# Minibinder recognition of a Corallibacter fibronectin type III domain-containing protein

The target was a fibronectin type III domain-containing protein from Corallibacter.

Target sequence: MKKFFYVTLAFLTMLSCAKDDDGNIVPIPFQNCLQPHNLDASSITTTSAVIEWSDRNDSNFFNLEFGLNGFQLGTGSRINVNSDNVQLIDLEPNTPYDFYVRSNCGGNDYSDWSGPSSFVTD

Starting binder sequence: SELDRLLRELRELVRGSKSPTAHYFFRRAERVVEAIKKTDDPEDREFLMEQLRWYAEKVIKRVRQQ

Predicted structure:
Amino acid sequence: MKKFFYVTLAFLTMLSCAKDDDGNIVPIPFQNCLQPHNLDASSITTTSAVIEWSDRNDSNFFNLEFGLNGFQLGTGSRINVNSDNVQLIDLEPNTPYDFYVRSNCGGNDYSDWSGPSSFVTD
Amino acid sequence: SELDRLLRELRELVRGSKSPTAHYFFRRAERVVEAIKKTDDPEDREFLMEQLRWYAEKVIKRVRQQ
Repeated sequence: MKKFFYVTLAFLTMLSCAKDDDGNIVPIPFQNCLQPHNLDASSITTTSAVIEWSDRNDSNFFNLEFGLNGFQLGTGSRINVNSDNVQLIDLEPNTPYDFYVRSNCGGNDYSDWSGPSSFVTD
Repeated sequence: SELDRLLRELRELVRGSKSPTAHYFFRRAERVVEAIKKTDDPEDREFLMEQLRWYAEKVIKRVRQQ
């Protein structure tokens, strides 16, 4: 059930009493969807790895694409991520992988891809 | 719709706010609602609903900090 929307909204409707602006929104530093940086892999096993990065937009949503070392972006396994890290599982042992990450800032507003970054399973 | 009602309530919150960041998050929420309306796949819709909640909460938080 999607009760979160109603509870949150009901609580705040009593707080909306400030004056309207003229309808124009001043540009802010978050209007550009910035690509993640500090891509890294850790906690590597024979079949898994933790992938992490830095969120530059306070957006918390990303696309990750990974595949065997040297794969062409667009041909790999693509996943939606709702944090600044994710565990990849069911990987092949002793195998080099590449990955790319981009920010998803809402709807169809994506950053450039960062990567490739690489790791090797044990 | 419930999505249009949410946007109307968020719009009223940001209309009363001088925070450019609150307006920015509201514009993000609008884009996510438009994407939800065009999406049939349940898994994709659930991901977009999570994103909408994220931006709605960001709007509310920024308005409360004013």

All structures here were computed rather than measured, so every effect on binding is a prediction.

## Helix 3 and the target surface around Asp58 and Phe61

For the L48Q variant, predicted binding to the target improved over the starting design. Neither leucine nor glutamine at this helix 3 position made a steady target contact, but the binder settled differently. Its Phe25 now met target Asp58 and its Tyr55 met target Ser59, while its Arg28 lost a hydrogen bond to the target's Cys105 backbone and its Phe47 left target Val81. The benefit was presumably indirect, and the variant became the current lead.

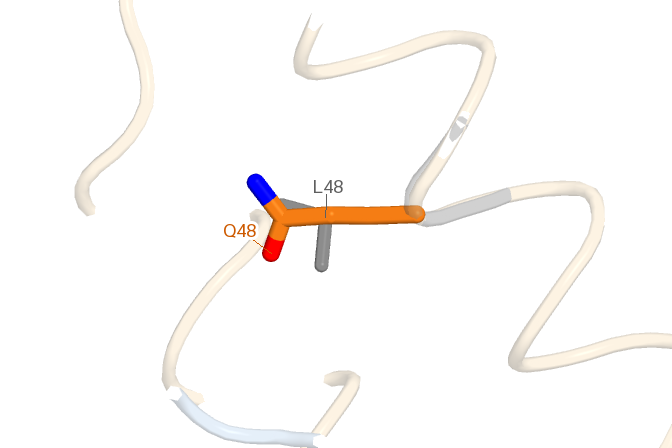
L48Q, with the old binder laid onto the new pose, the old side chain gray and the new one orange; target residues, blue in close-ups, are here too distant to be drawn. Here and below, any dashes link polar atoms that lie close in one sampled model; the text goes by what most predictions agree on, which may be fewer bonds.

Q51M moved predicted binding in neither direction and was not kept. In helix 3, binder Gln51 had rested on target Phe61 and hydrogen-bonded to the side chain and backbone of target Asn104. Methionine gave up those bonds but lay against target Phe61, Asn104 and Gly106, so the packing of a long, flexible side chain may have compensated.

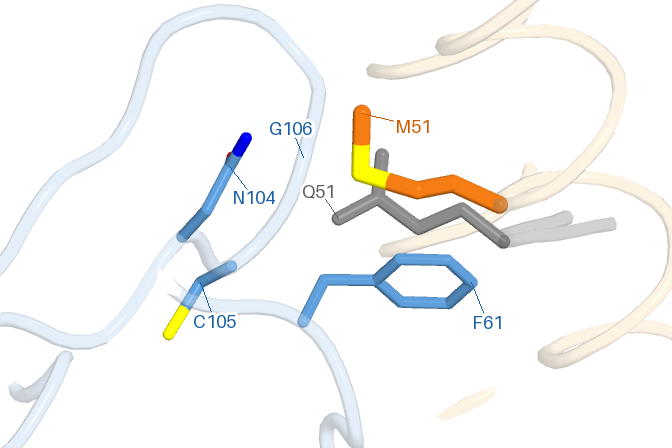
Q51M with target Phe61, Asn104, Cys105 and Gly106.

Following K18M/F25Y, the modeled complex showed essentially unchanged binding, and the current lead stood. Binder position 18, in a loop, had no steady partner before or after. In helix 2, the new tyrosine replaced packing against target Asp58 with a hydrogen bond to it, while the pose shifted and binder Arg28 left target Phe30. A hydroxyl suits a carboxylate, but both must shed water to pair, which may limit the return.

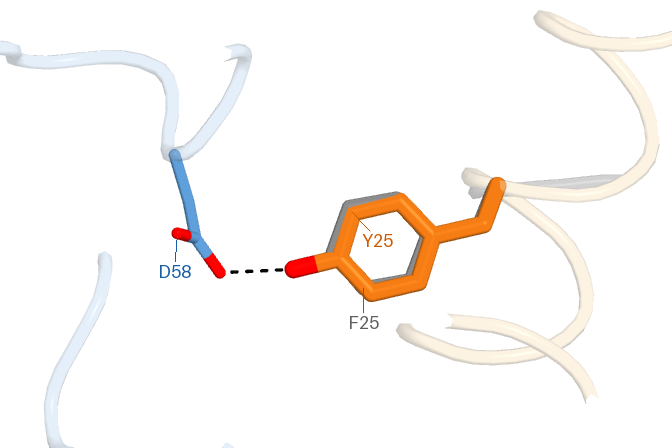
F25Y with target Asp58, the old binder laid onto the new pose.

In silico, E50M/W54S did not appreciably alter affinity for the target, and the pair was set aside. On helix 3, Met50 kept contact with target Phe61 and packed against target Asn82, to which the glutamate had hydrogen-bonded. Binder Ser54 still touched Phe61 in the shifted pose, but lost the tryptophan's packing on target Ser59 and Asn60 and its bond to the target's Asp58 backbone. The large ring seemed dispensable, at least alongside Met50.

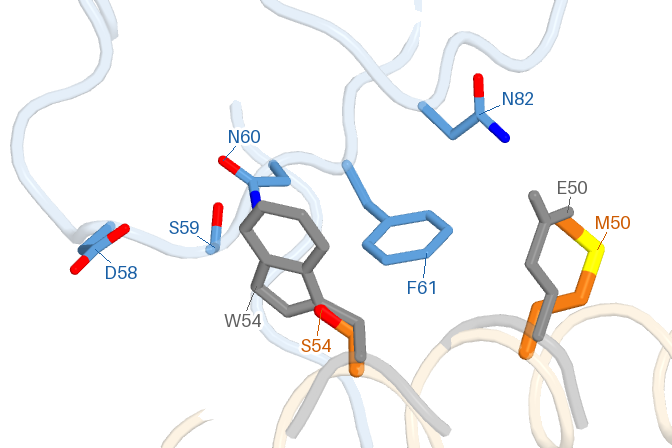
E50M/W54S with target Asp58, Ser59, Asn60, Phe61 and Asn82.

## The target segment from Asn104 to Asp109

For the Q51G variant, predicted binding deteriorated sharply, and the edit was dropped. No reliable pose emerged, so new contacts could not be read. Glycine removed the side chain that had spanned target Phe61 and Asn104, and it also tends to destabilize helices. Either effect could have contributed.

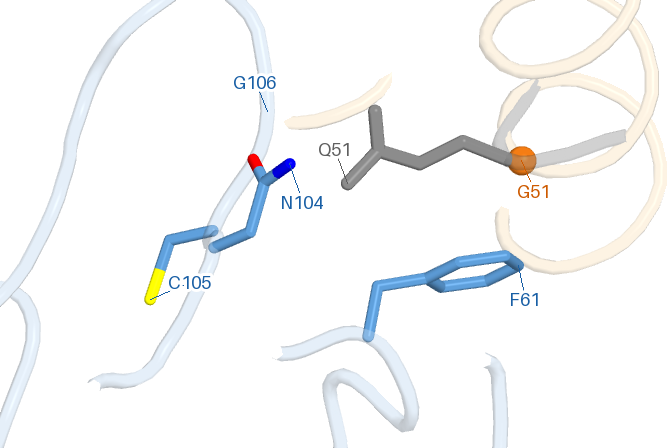
Q51G laid onto the earlier design's pose, with target Phe61, Asn104, Cys105 and Gly106.

With Q51L/W54A, the direction of predicted binding was downward, leaving the current lead in place. Binder Leu51 touched target Phe61 and Gly106 but lost the bonds to target Asn104, and binder Ala54 kept only Phe61. As the binder moved, its Gln48 and Lys58 bonded to the target backbone at Gly107 and Asp58, respectively, and its Tyr55 left target Ser59. This variant alone could not apportion the loss between the edits.

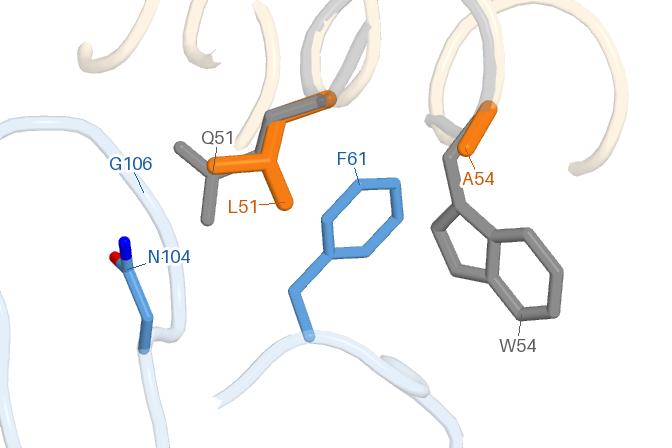
Q51L/W54A with target Phe61, Asn104 and Gly106, the old binder laid onto the new pose.

Following R28Q/R31L, the modeled complex showed severely impaired binding, and neither edit was kept. From helix 2, Arg28 had lain against target Phe30 and Cys105, bonded to the target's Gln31 backbone and formed a salt bridge with target Asp109. Binder Arg31 had also touched Phe30 and Asp109. Without these long, positively charged side chains, the binder could not be placed with confidence, though which one mattered remained open.

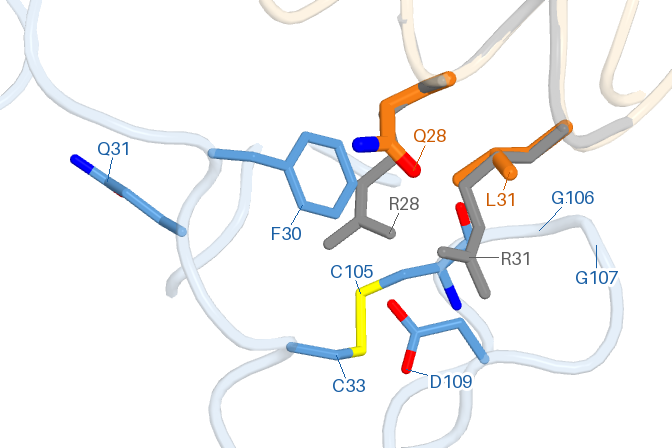
R28Q/R31L laid onto the earlier design's pose, with target Phe30, Gln31, Cys33, Cys105, Gly106, Gly107 and Asp109.

In silico, Q51L alone lowered affinity for the target and was discarded. Leucine again met target Phe61 and Gly106 without engaging Asn104, and the shifted pose again let binder Gln48 bond to the target's Gly107 backbone. Because methionine had been tolerated, lost hydrogen bonds were an incomplete explanation. More likely the position needed enough reach to contact Asn104, which the shorter, branched leucine lacked.

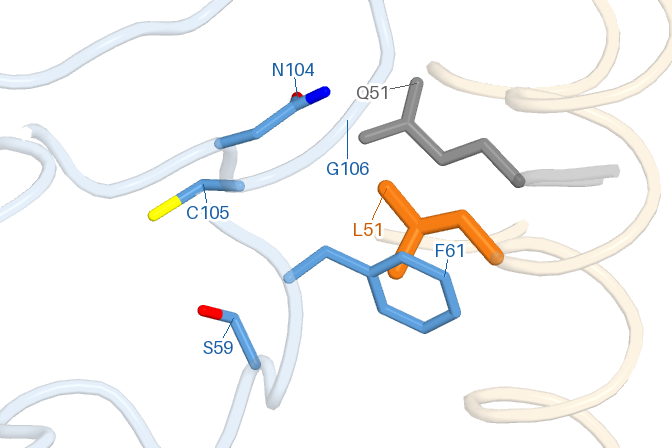
Q51L with target Ser59, Phe61, Asn104, Cys105 and Gly106.

For the V32S/Y55F variant, predicted binding deteriorated greatly, and the current lead stayed. Binder Val32, in helix 2, had covered target Gly106. Binder Tyr55, in helix 3, had packed against target Ser59 and Cys105 and bonded to the Cys105 backbone. The edits removed nonpolar surface from one position and a hydroxyl from the other, plausibly loosening the hold on this target loop. No dependable pose remained, and the two effects could not be separated.

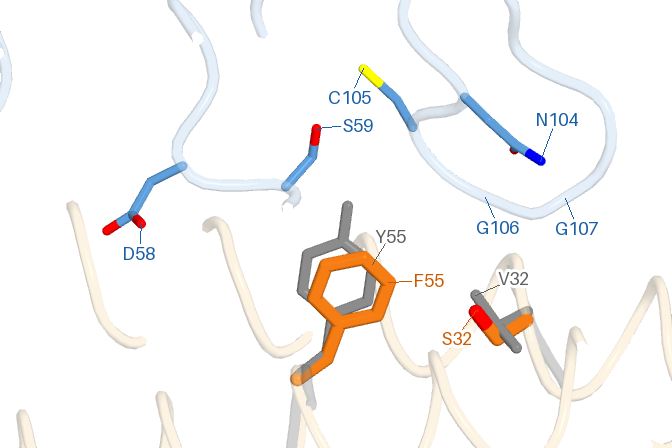
V32S/Y55F laid onto the earlier design's pose, with target Asp58, Ser59, Asn104, Cys105, Gly106 and Gly107.

## Helix 2 and the loop before it

K18R sent predicted binding neither up nor down and was not carried forward. Like lysine, arginine in this binder loop found no steady partner. Elsewhere, binder Thr21, Arg62 and Gln66 gained polar contacts with target Asp20, Asp22 and Asp21, respectively, while binder Arg28 and Arg31 left target Phe30. The exchange brought no evident advantage.

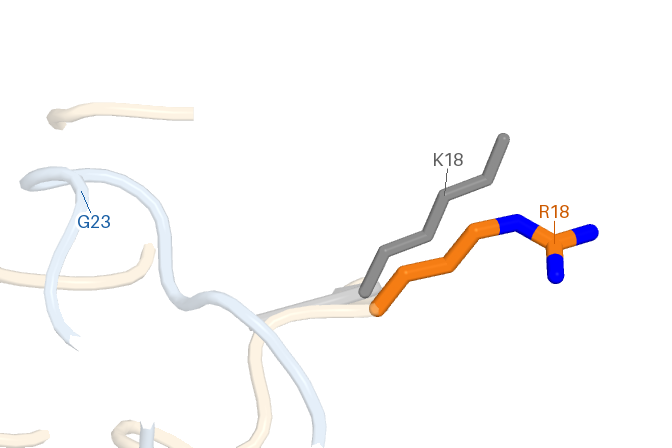
K18R with target Gly23.

Following F25Y/A35G, the complex showed about the same computed binding, so the current lead was retained. Binder Tyr25 again hydrogen-bonded to target Asp58, while losing the methyl group at binder position 35 left only a faint contact with target Gly107. In the altered pose, binder Tyr24 bonded to the target's Asn57 backbone and binder Gln51 lost its bond to the side chain of target Asn104. Gains and losses may have offset one another.

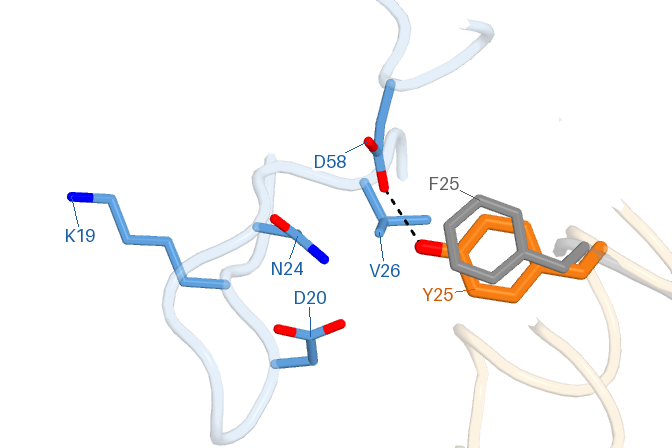
F25Y with target Lys19, Asp20, Asn24, Val26 and Asp58.

In silico, Y24H left affinity for the target much as it was, and it was not adopted. Binder Tyr24 had only grazed target Asn57, and histidine only grazed target Phe30 and Gln31. The pose adjusted to bring binder Trp54 against target Asp58, but trading one marginal contact for another apparently counted for little.

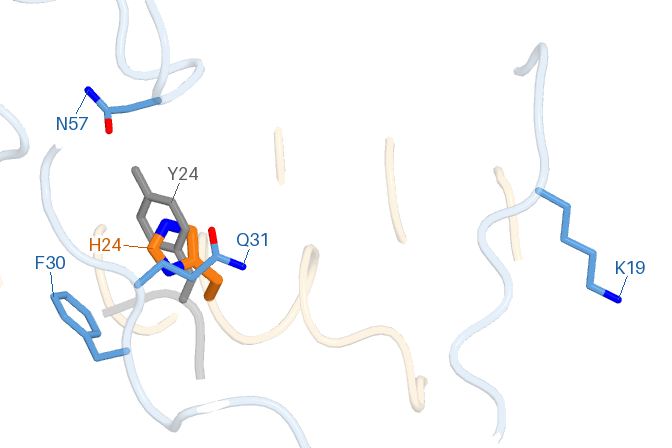
Y24H with target Lys19, Phe30, Gln31 and Asn57.

For the P20K/V32L variant, predicted binding fell steeply, and the pair was dropped. Binder Pro20, at the start of helix 2, had rested on target Pro27, and binder Val32 on target Gly106. The variant yielded no trustworthy pose. Glycine allows a close approach to the target backbone, so valine may have fitted where leucine was too bulky and, earlier, serine too small or polar. Neither edit at position 32 was tested alone, however.

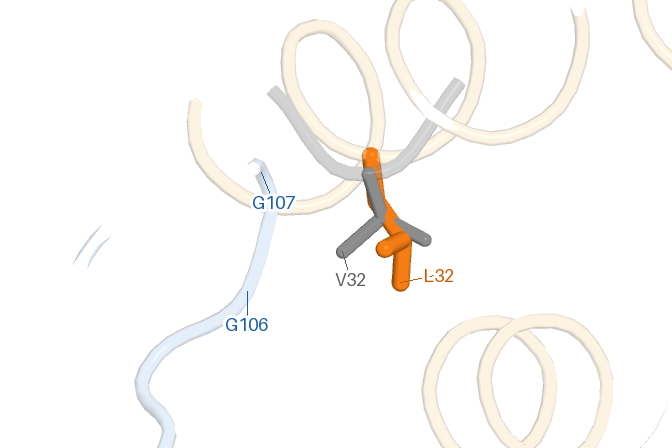
V32L with target Gly106 and Gly107.

For P20A, predicted binding showed no clear movement, and the current lead kept its proline. Alanine packed against target Val26 instead of Pro27, and the repositioned binder gained a salt bridge from its Arg62 to target Asp20. Proline thus appeared replaceable, which cast more suspicion on V32L in the preceding variant without clearing P20K.

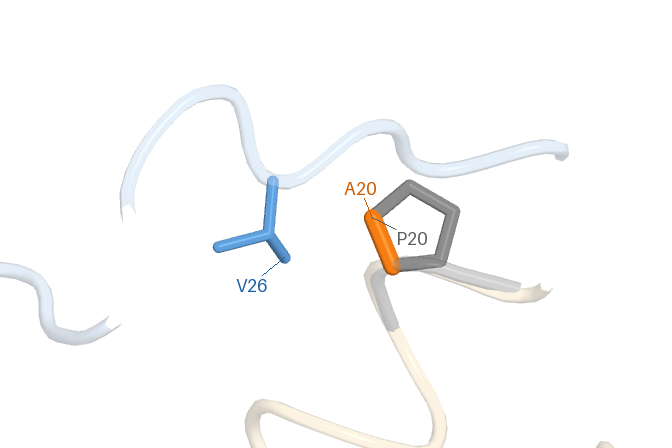
P20A with target Val26, the old binder laid onto the new pose.

## Contacts around target Gln31, Asp58 and Asp109

Following Y24F/K58I, the modeled complex showed impaired binding, and the edits were not kept. Binder Phe24 packed against target Gln31 where tyrosine had skimmed Asn57, but Ile58 in helix 3 scarcely reached target Asp58, the lysine's salt-bridge partner. As the pose changed, binder Arg28 traded target Phe30, Gln31 and Asp109 for a bond to the Cys105 backbone, and binder Phe47 regained target Val81. The lost charge pair at position 58 was a plausible cause, though not an isolated one.

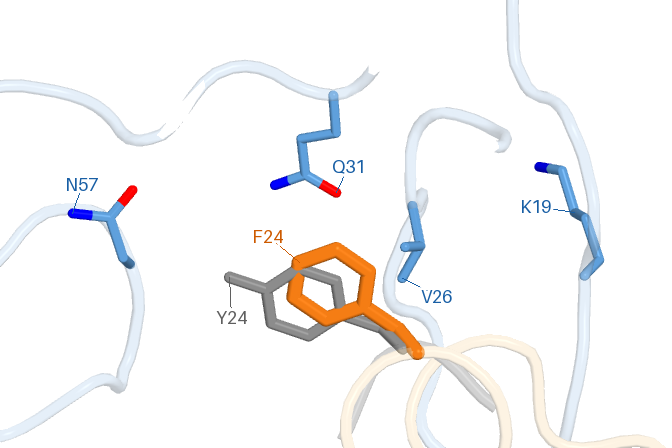
Y24F with target Lys19, Val26, Gln31 and Asn57.

In silico, Y24L/R31N raised affinity for the target, and this variant became the current lead. Binder Leu24 packed against target Gln31, replacing the tyrosine's glancing contact with Asn57. Binder Asn31 gave up the arginine's packing on target Phe30 and Asp109 and only brushed Gly106 and Gly107. In the new pose, binder Arg28 bonded to the target's Asn57 backbone and binder Phe47 reached target Val81. Arg28 again left target Phe30, Gln31 and Asp109, which suggested that those contacts were not essential.

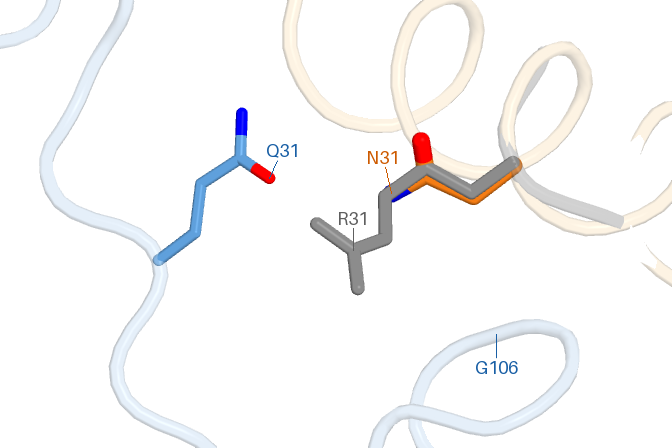
R31N with target Gln31 and Gly106, the old binder laid onto the new pose.

For the N31L variant, predicted binding persisted about unchanged, and asparagine stayed. Both side chains merely skirted target Gly106 and Gly107, although the pose moved and binder Leu24 lost its packing on target Gln31. Tolerance of leucine here hinted that R28Q had been the costly half of R28Q/R31L, with the caveat that the surrounding design had since changed.

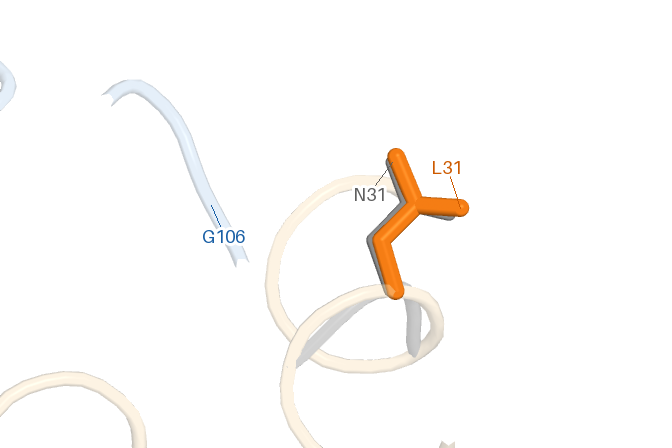
N31L with target Gly106, the old binder laid onto the new pose.

With N31R, predicted binding turned downward, and the reversion was rejected. In place of asparagine's light touch on target Gly106 and Gly107, arginine packed against target Asp109 and formed a salt bridge with it in a shifted pose. These favorable-looking contacts did not explain the result. Since binder Leu24 was retained, the comparison did indicate that removing Arg31 had contributed to the gain from Y24L/R31N.

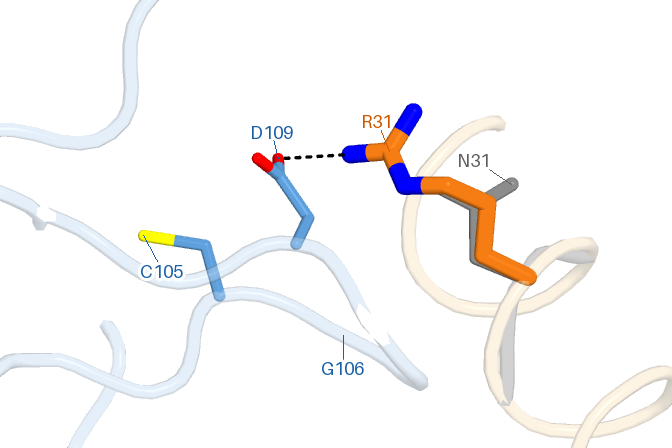
N31R with target Cys105, Gly106 and Asp109, the old binder laid onto the new pose.

Following F25W/W54S, the modeled complex showed improved binding, and both edits entered the current lead. On helix 2, Trp25 covered target Ser59 as well as Asp58, while on helix 3, Ser54 kept target Phe61 and released Asn60. The pose shifted so that binder Tyr55 reached target Phe61 and bonded to the Asn104 backbone, binder Phe47 met target Asn82, and binder Arg28 lost its bond to target Asn57. Moving bulk from one helix to the other may have seated the binder more closely. W54S had been neutral alongside E50M, and neither edit could be credited alone.

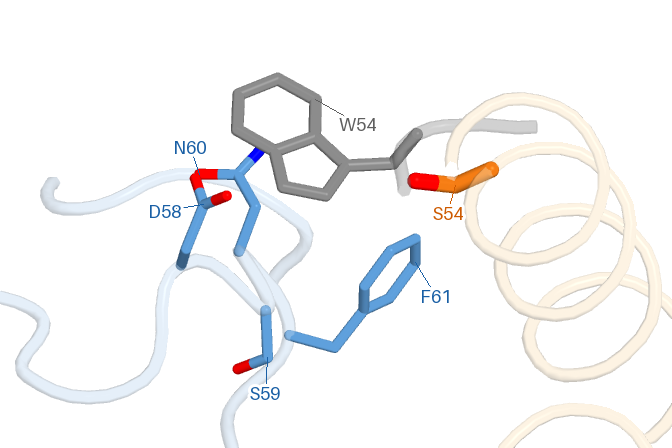
W54S with target Asp58, Ser59, Asn60 and Phe61.

## The interface as a whole

The best design carried Y24L/F25W/R31N/L48Q/W54S. Its interface was modeled with confidence, and its predicted binding was far better than that of the starting design.

Final binder sequence: SELDRLLRELRELVRGSKSPTAHLWFRRAENVVEAIKKTDDPEDREFQMEQLRSYAEKVIKRVRQQ

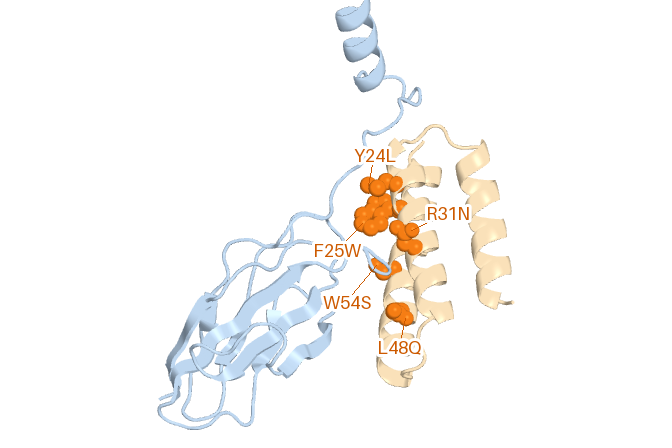
The whole final complex, with the target pale blue, the binder pale orange and the side chains that differ from the start as orange spheres.

The predictions favored a binder whose helix 3 gathered around target Phe61 and Asn104. Binder position 51 needed a long, unbranched side chain that reached both, either glutamine or methionine. Beside it, binder Tyr55 combined aromatic packing with hydrogen bonds to the target backbone at Asn104 and Cys105. Binder Phe47, never edited, covered target Phe61 and Asn80 through Asn82, flanked by hydrogen bonds from binder Asp44 and Glu50. Farther along the helix, the positive charges of Lys58 and Arg62 paired with target Asp58.

On helix 2, the favored arrangement placed Arg28 against target Cys105 and the compact, nonpolar Val32 and Ala35 against target Gly106 and Gly107. Binder Leu24 met target Gln31, and a large aromatic at binder position 25 covered target Asp58 and Ser59, in combination with a small serine at 54. At the binder's margins, the predictions preferred glutamine to leucine at 48 and an uncharged residue at 31.

The edits to avoid, by these predictions, were glycine or leucine at binder position 51 and a return to arginine at 31, despite its salt bridge. Replacing binder Arg28, Val32, Tyr55 or Lys58 also looked risky, although that evidence came only from paired edits.